Side-chain swaps in a nanobody against a bacterial peptidase A2 domain protein

An exposed strand poses an awkward problem for a binder. Its backbone offers hydrogen bonds, but water satisfies these just as readily, and the side chains around it mix hydrophobic surface with charges of both signs. The site examined here, on a bacterial Peptidase A2 domain-containing protein, combines such a strand with part of a helix and the end of the chain. The binder is a nanobody of 114 residues. All structures and binding effects described are computed, and none has been measured.

Target sequence: MQFIEHDGLIFIPITLGYNSKSYQVTDCILDTGSAGTIIDVDLIGFNPKIPGILKRLHGIGGHQDVVAQQVDFIKIENCRLENILVEFGDLKNSYGIKGILGTNLLRFMNFYLNFNQREIEFFFNE

Starting nanobody: QVQLVESGGGLVQAGGSLRLSCAASGSLSNIFQMGWYRQAPGKQRELVAAILEGGALAYADSVKGRFTLSRDNAKNTVYLQMNSLKPEDTAVYYCNVKIKDSYWGQGTQVTVSS

Predicted complex (target, then binder):
């Protein structure tokens, strides 16, 4: 797939299945430095009845309060993952970033980056 | 060491169902991934479905809604329920367990006739 590069960040689209609805999240960054996957809570109809864990995430730029819940699925290209834990938080001050794809998700796939062509390819490991 | 015993392949008409089984034994601590790959003639081996570390599930998009992976933790056995089979599903299906090393079964043939 084609990725968008902006301010040195790699943006890719994902499909998020949450609470029996499907969402296209187009402004997610690929972040191998994040342990978790974070989605802007304002993008979905957040359901507090789904079991969740309140967490405080720490990074170089400060902290972020999130609620972690298991989602129905995440799909990137032809790779579909179910029973993934996603952290929902407020990303409105993140300069157009709507999601952060961390290693809790990325570790289950291989991906190849080609910066010259702005292409990324995802596939499952053999 | 890990041993894998596969069963359940065979010949089936399009639209039919099969259930594959893979029983694992041996040193099974810290399983990273357990599931099924397939290889059709002239194609690369591809992931079909797997249970991942922490209980995540991976499916090839081509089998979504037709194939269901399940696991019996007490028996260290995974099952692949294959419904609405198509001729394109014809392949050798391999059980795979990834711990530190990767372990493969001998393969079981699935043939879907039109």
């Amino acid at each position: 797939m084609q990725f968008i590069e902006h301010d040195g960040l790699i943006f890719i689209p994902i499909t998020l299945g949450y609470n029996s609805k499907s969402y296209q999240v187009t402004d997610c960054i690929l972040d191998t430095g994040s342990a978790g996957t974070i989605i802007d809570v304002d993008l979905i109809g957040f359901n507090p009845k789904i079991p969740g864990i309140l967490k405080r995430l720490h990074g170089i730029g400060g902290h972020q309060d999130v609620v972690a819940q298991q989602v129905d699925f995440i799909k990137i290209e032809n790779c579909r993952l179910e029973n993934i834990l996603v952290e929902f938080g407020d990303l409105k001050n993140s300069y157009g970033i709507k999601g952060i794809l961390g290693t809790n998700l990325l570790r289950f796939m291989n991906f190849y980056l080609n910066f010259n062509q702005r292409e990324i390819e995802f596939f499952f490991n053999e | 060491q890990v041993q894998l015993v596969e069963s359940g392949g065979g010949l089936v008409q399009a639209g039919g169902s099969l259930r594959l089984s893979c029983a694992a034994s041996g040193s099974l601590s810290n399983i990273f991934q357990m599931g099924w790959y397939r290889q059709a003639p002239g194609k690369q081996r591809e992931l079909v479905a797997a249970i991942l570390e922490g209980g995540a599930l991976a499916y090839a998009d081509s089998v979504k809604g037709r194939f269901t992976l399940s696991r019996d933790n007490a028996k260290n056995t995974v099952y692949l329920q294959m419904n609405s089979l198509k001729p394109e599903d014809t392949a050798v299906y391999y059980c795979n367990v990834k711990i530190k090393d990767s372990y493969w079964g001998q393969g079981t043939q699935v043939t879907v006739s039109s």

Numbering runs sequentially along each chain and follows no antibody scheme. In the starting model, the binder's CDR2 lies along the target strand, with Gly55, Leu57 and Tyr59 hydrogen-bonded through their backbones to target Asn83, Glu82 and Arg80. Binder Phe32, Leu52 and Ala56 rest on target Phe108, and binder Leu47 and Ala58 on target Phe124. Each mutant is compared with the parent, meaning the best design so far. Swapped residues always belong to the binder.

(1) Following Gly55→Lys/Leu57→Val, predicted affinity decreases relative to the parent. Both CDR2 positions bond to the target strand through their backbones, and the mutant has no reliably placed complex. Glycine may permit a conformation that lysine resists, or the branched valine may fit poorly, but the two effects cannot be separated. The parent is retained.

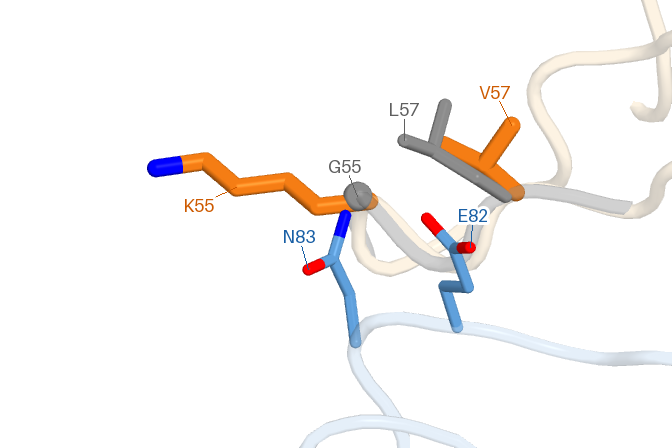
Leu57→Val and Gly55→Lys near target Glu82 and Asn83, with old side chains in gray, new ones in orange and target residues in blue. These views use one predicted model apiece and draw its polar contacts as dashes; the text follows the consensus of the predictions, so the two can differ.

(2) The Gly55→Glu/Ala58→Asn mutant looks like a step backward in the predictions and is set aside. In the parent, Gly55 bonds to target Asn83 and Ala58 lies against target Phe124, whereas the mutant's binding geometry is uncertain. A polar amide is a plausible misfit against the aromatic ring, although the loss of glycine could equally be responsible.

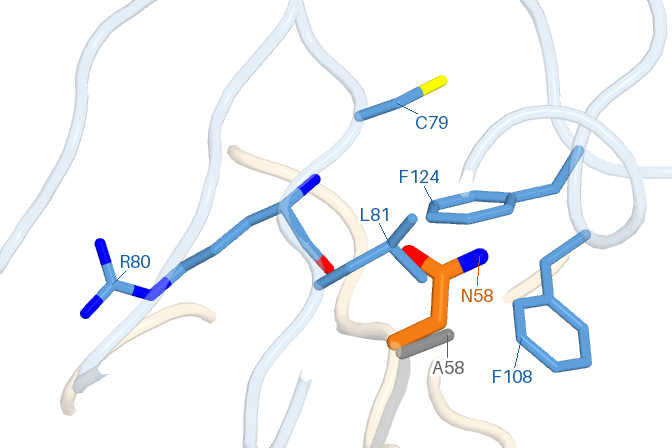
Ala58→Asn, with the mutant laid onto the earlier design's pose, near target Arg80, Leu81, Phe108 and Phe124.

(3) For Leu52→Ser, the computed result is a regression from the parent, which stays in place. Leu52, in CDR2, covers target Phe108, and with serine the binder finds no dependable orientation. Since this swap is made alone, it suggests that a small hydroxyl side chain cannot replace the hydrophobic surface that leucine supplies.

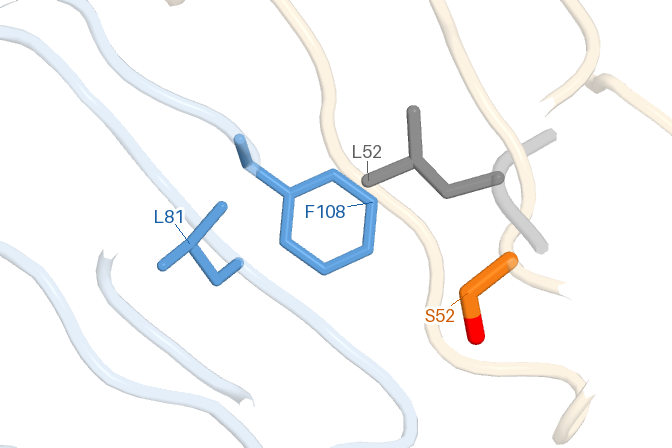
Leu52→Ser beside target Leu81 and Phe108.

(4) Modelling Ala56→Val/Leu57→Arg suggests better binding to the target, and both swaps are carried forward. Ala56 touches only target Phe108, while the larger valine also reaches target Ile84. Arg57 preserves the backbone hydrogen bond to target Glu82, and framework Arg45 of the binder gains contact with target Glu126. Fuller hydrophobic packing is an attractive explanation, but the swaps are not tested separately.

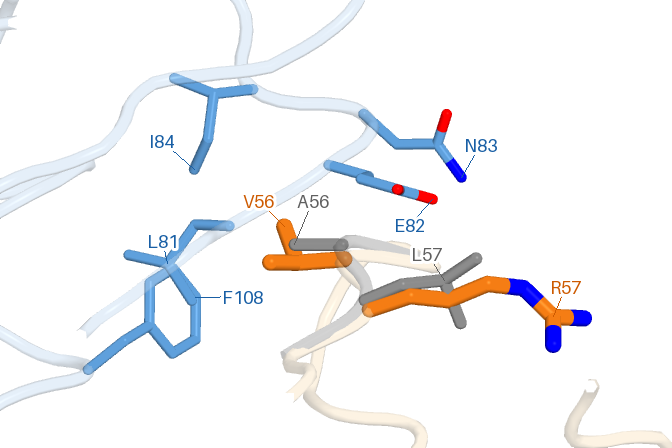
Ala56→Val and Leu57→Arg with target Leu81, Glu82, Asn83, Ile84 and Phe108.

(5) When Gln33→Lys/Ser102→Asn is introduced, predicted affinity rises, and this mutant becomes the parent. Neither original residue has a persistent target contact. Lys33 in CDR1 now hydrogen-bonds to the backbone of target Asn125, and Asn102 in CDR3 to that of target Glu126, while the binder's Arg45 contact lapses. Both new side chains are hydrogen-bond donors, and together they may secure the acidic end of the target chain.

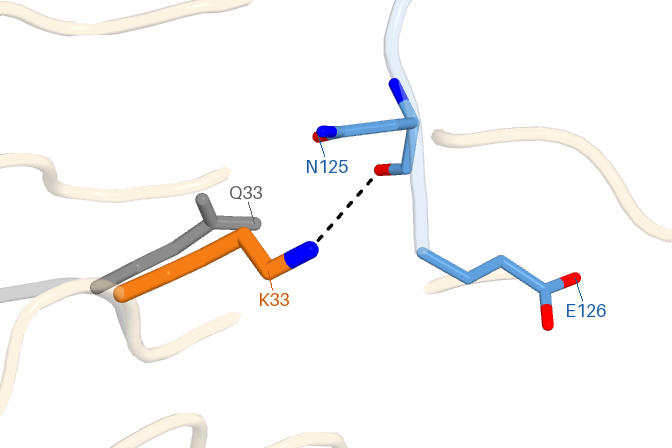
Gln33→Lys near target Asn125 and Glu126.

(6) Phe32→Tyr strengthens predicted binding and is kept. Although this CDR1 position touches target Phe108 in the starting model, it has no stable contact in the current parent, and tyrosine forms none either. The contacts therefore do not explain the gain.

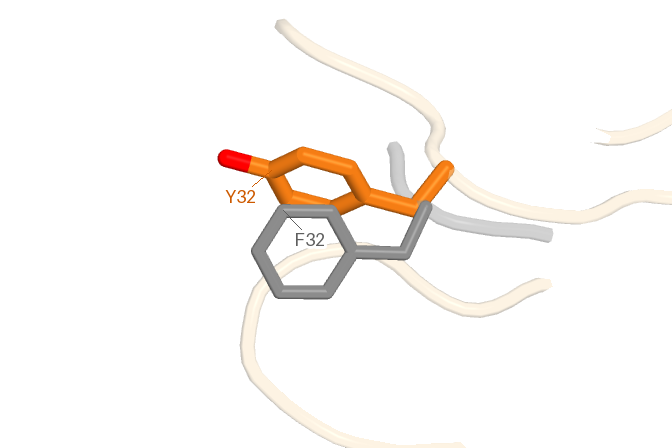
Phe32→Tyr, with no target residue close enough to be drawn.

(7) After Lys33→His/Glu53→Gln, computed affinity decreases sharply, and the parent stands. Histidine loses the hydrogen bond from Lys33 to target Asn125. In CDR2, Glu53 only grazes target Arg107 and Phe108, and glutamine retains just the marginal contact with Phe108. Binder Arg45 regains target Glu126, evidently without compensating. Each swap removes a charge from near an oppositely charged part of the target, so either may contribute.

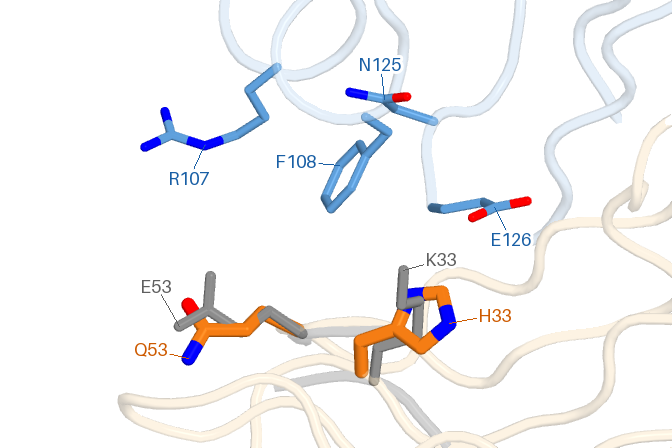
Lys33→His and Glu53→Gln with target Arg107, Phe108, Asn125 and Glu126.

(8) The Arg57→Thr mutant appears to be a step backward in modelled binding and is dropped. The backbone hydrogen bond to target Glu82 survives, so the contacts give no direct reason. Threonine is short and branched next to the backbone, like the valine of mutant 1, which hints that this shape suits the position poorly.

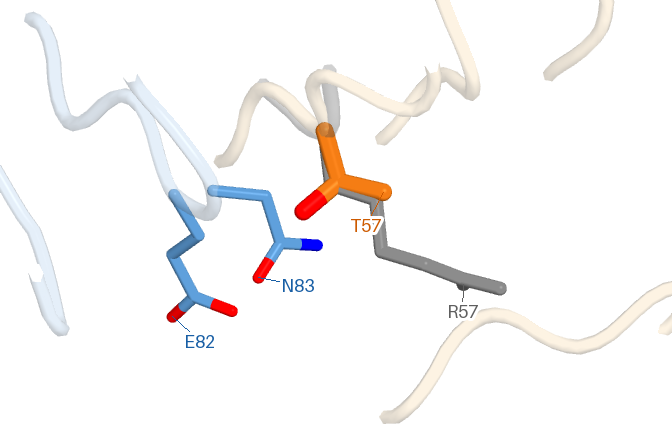
Arg57→Thr beside target Glu82 and Asn83.

(9) With Lys33→Pro, the prediction is a large regression, leaving the parent unchanged. Proline cannot donate the hydrogen bond to target Asn125. The binder also loses a salt bridge from Arg45 and packing by Trp104, both with target Glu126, contacts that vary between models of these designs. Such wider losses suggest that proline distorts the local backbone as well as removing a donor.

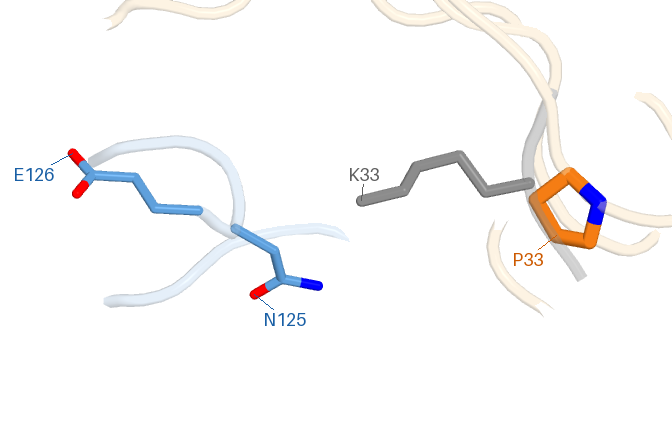
Lys33→Pro near target Asn125 and Glu126.

(10) Evaluation of Glu53→Gly points to poorer predicted binding, so glutamate remains. Its light contact with target Arg107 disappears, leaving only a glancing touch on target Phe108. The pair forms a salt bridge in the starting model, and the attraction may matter even when contact is loose. Added loop flexibility from glycine is another possible cost.

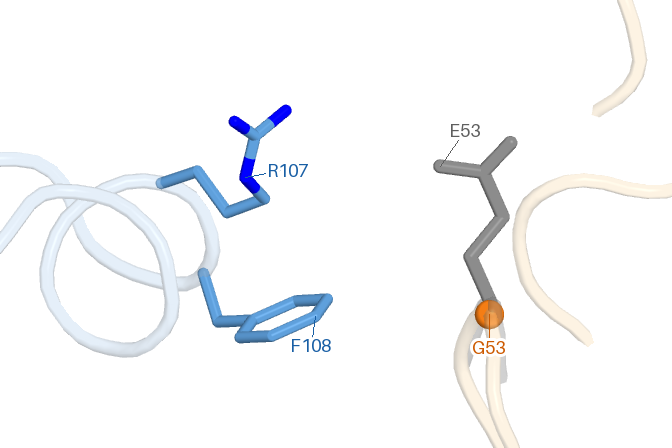
Glu53→Gly near target Arg107 and Phe108.

(11) When the binder carries Lys33→Tyr/Tyr59→Arg, predicted affinity falls steeply, and the mutant is discarded. No trustworthy complex is obtained. In the parent, Lys33 bonds to target Asn125, while Tyr59 pairs with the backbone of target Arg80 and lies against target Glu82. Arginine would bring a positive charge close to Arg80, but the simultaneous loss of lysine prevents attribution.

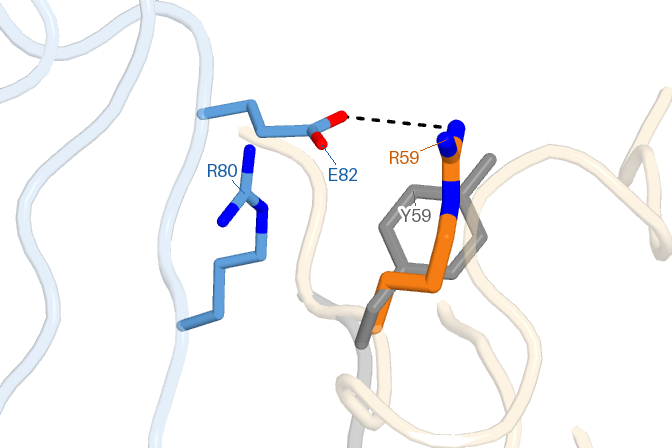
Tyr59→Arg beside target Arg80 and Glu82.

(12) Ala58→Ser greatly weakens predicted binding and is not adopted. The alanine methyl group sits against target Phe124, and adding a single hydroxyl leaves the complex without a well-defined arrangement. The likely inference is that this position is tightly enclosed and nonpolar, so a hydroxyl gives up water without finding a partner. The asparagine result in mutant 2 is consistent with this.

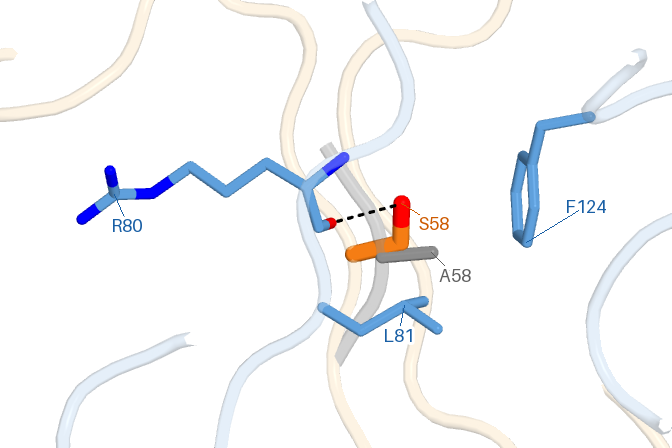
Ala58→Ser among target Arg80, Leu81 and Phe124.

(13) On making Gly55→Thr/Asn102→His, modelled affinity decreases markedly, and the parent is kept. Thr55 maintains the backbone bond to target Asn83, and binder Glu53 settles onto target Phe108. His102 lies against target Glu126 but lacks the hydrogen bond made by asparagine. That loss, or strain from replacing glycine, could account for the decline.

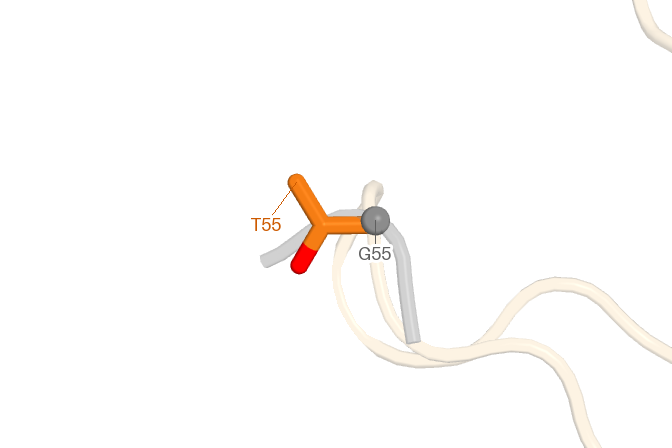
Gly55→Thr, with no target residue near enough to be drawn.

(14) The Lys33→Gln/Ala58→Trp mutant looks like a long step backward in the calculations and is also set aside. Its placement on the target is unresolved, so neither the bond to target Asn125 nor the packing on target Phe124 can be followed. Earlier designs dock with Gln33, which directs suspicion toward tryptophan, probably too bulky for the space that alanine occupies.

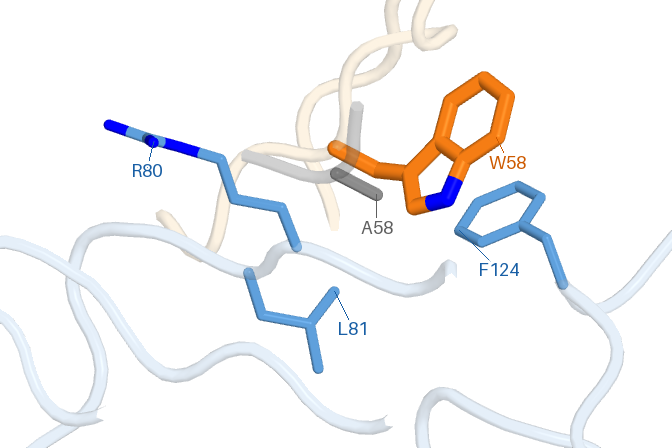
Ala58→Trp among target Arg80, Leu81 and Phe124.

(15) For Leu52→Phe, the computed outcome is essentially no change, and leucine is retained. Phenylalanine covers target Phe108 as leucine does, and binder Lys98 gains a hydrogen bond to the backbone of target Glu126 without evident benefit. Taken with the serine result, this suggests that position 52 needs hydrophobic bulk but gains little from aromaticity.

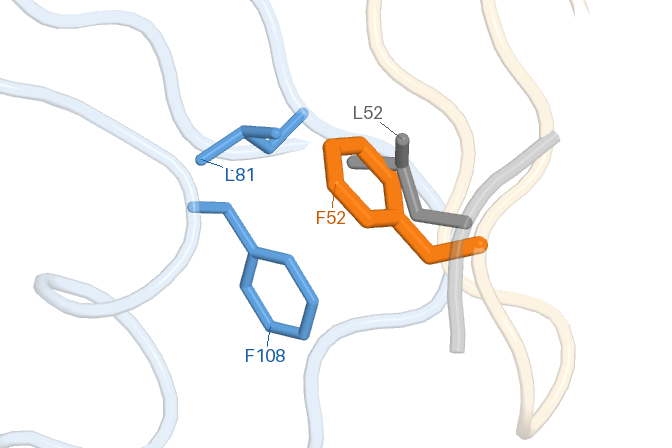
Leu52→Phe beside target Leu81 and Phe108.

(16) Modelling Arg57→Trp indicates better binding, and the mutant becomes the parent. The backbone bond to target Glu82 persists, and neighbouring Val56 now also reaches target Leu81, although binder Lys33 loses its bond to target Asn125. Tryptophan adds no contact of its own, so it may act by seating CDR2 more closely. Its advantage over arginine argues against a need for positive charge here.

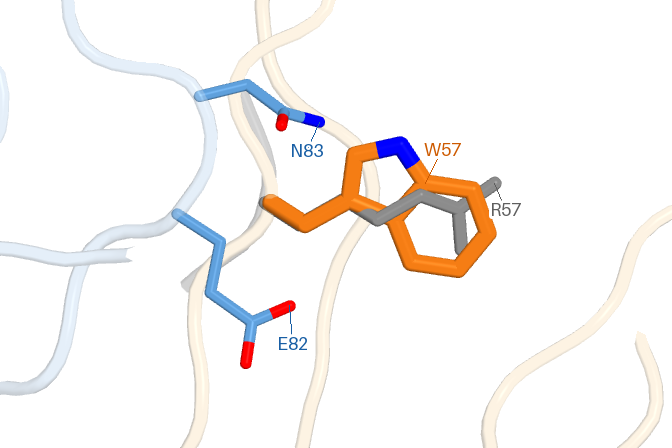
Arg57→Trp beside target Glu82 and Asn83.

(17) When Leu52→Met/Asn102→His is introduced, predicted affinity falls heavily, and the parent stands. Methionine extends the contact from target Phe108 to Phe124, and histidine packs against target Glu126, which Asn102 only brushes in this parent. These added contacts do not explain the loss. His102 is shared with mutant 13, making it a suspect, but it is never tested alone.

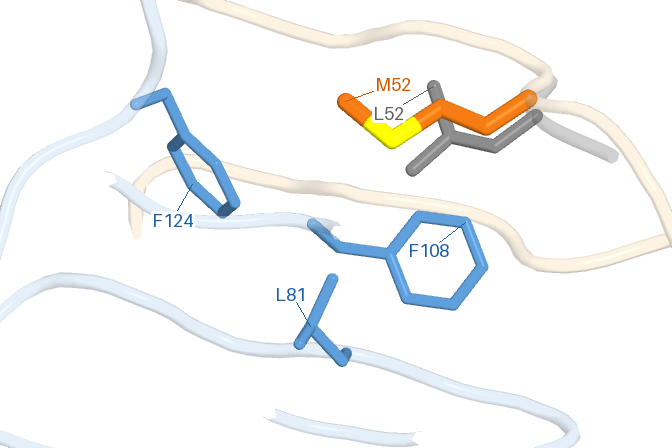
Leu52→Met with target Leu81, Phe108 and Phe124.

The best design overall is mutant 16, which differs from the start by Phe32→Tyr/Gln33→Lys/Ala56→Val/Leu57→Trp/Ser102→Asn. It is predicted to bind far better than the starting nanobody, and its interface is modelled with confidence.

Final nanobody: QVQLVESGGGLVQAGGSLRLSCAASGSLSNIYKMGWYRQAPGKQRELVAAILEGGVWAYADSVKGRFTLSRDNAKNTVYLQMNSLKPEDTAVYYCNVKIKDNYWGQGTQVTVSS

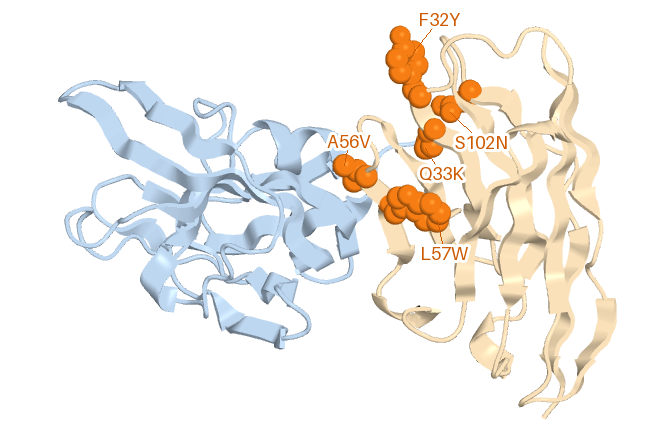
The final complex, with the target in pale blue, the binder in pale orange and side chains that differ from the start as orange spheres.

The predictions favor a binder whose CDR2 runs along the target strand, with the backbones of positions 55, 57 and 59 bonded to target Asn83, Glu82 and Arg80. Beside this strand they favor closely fitted hydrophobic side chains: leucine or phenylalanine at 52 over target Phe108, valine at 56 against target Leu81, Ile84 and Phe108, and alanine at 58, alongside binder Leu47, on target Phe124. Tryptophan is the best residue tried at 57. Gly55 and Tyr59 are worth keeping, though they are only replaced in double mutants.

Around this core, the models favor complementary charges, with binder Glu53 facing target Arg107, Asp61 facing target Lys75 and Arg45 facing target Glu126. Binder Tyr37 and Trp104 also hold the end of the target chain. Tyr32, Lys33 and Asn102 belong to the preferred design, although none has a steady contact in the final model. The changes to avoid, on these predictions, are serine at 52, proline at 33, threonine at 57, loss of the acid at 53 and a polar group at 58. With less certainty, the same applies to bulk at 58 and histidine at 102.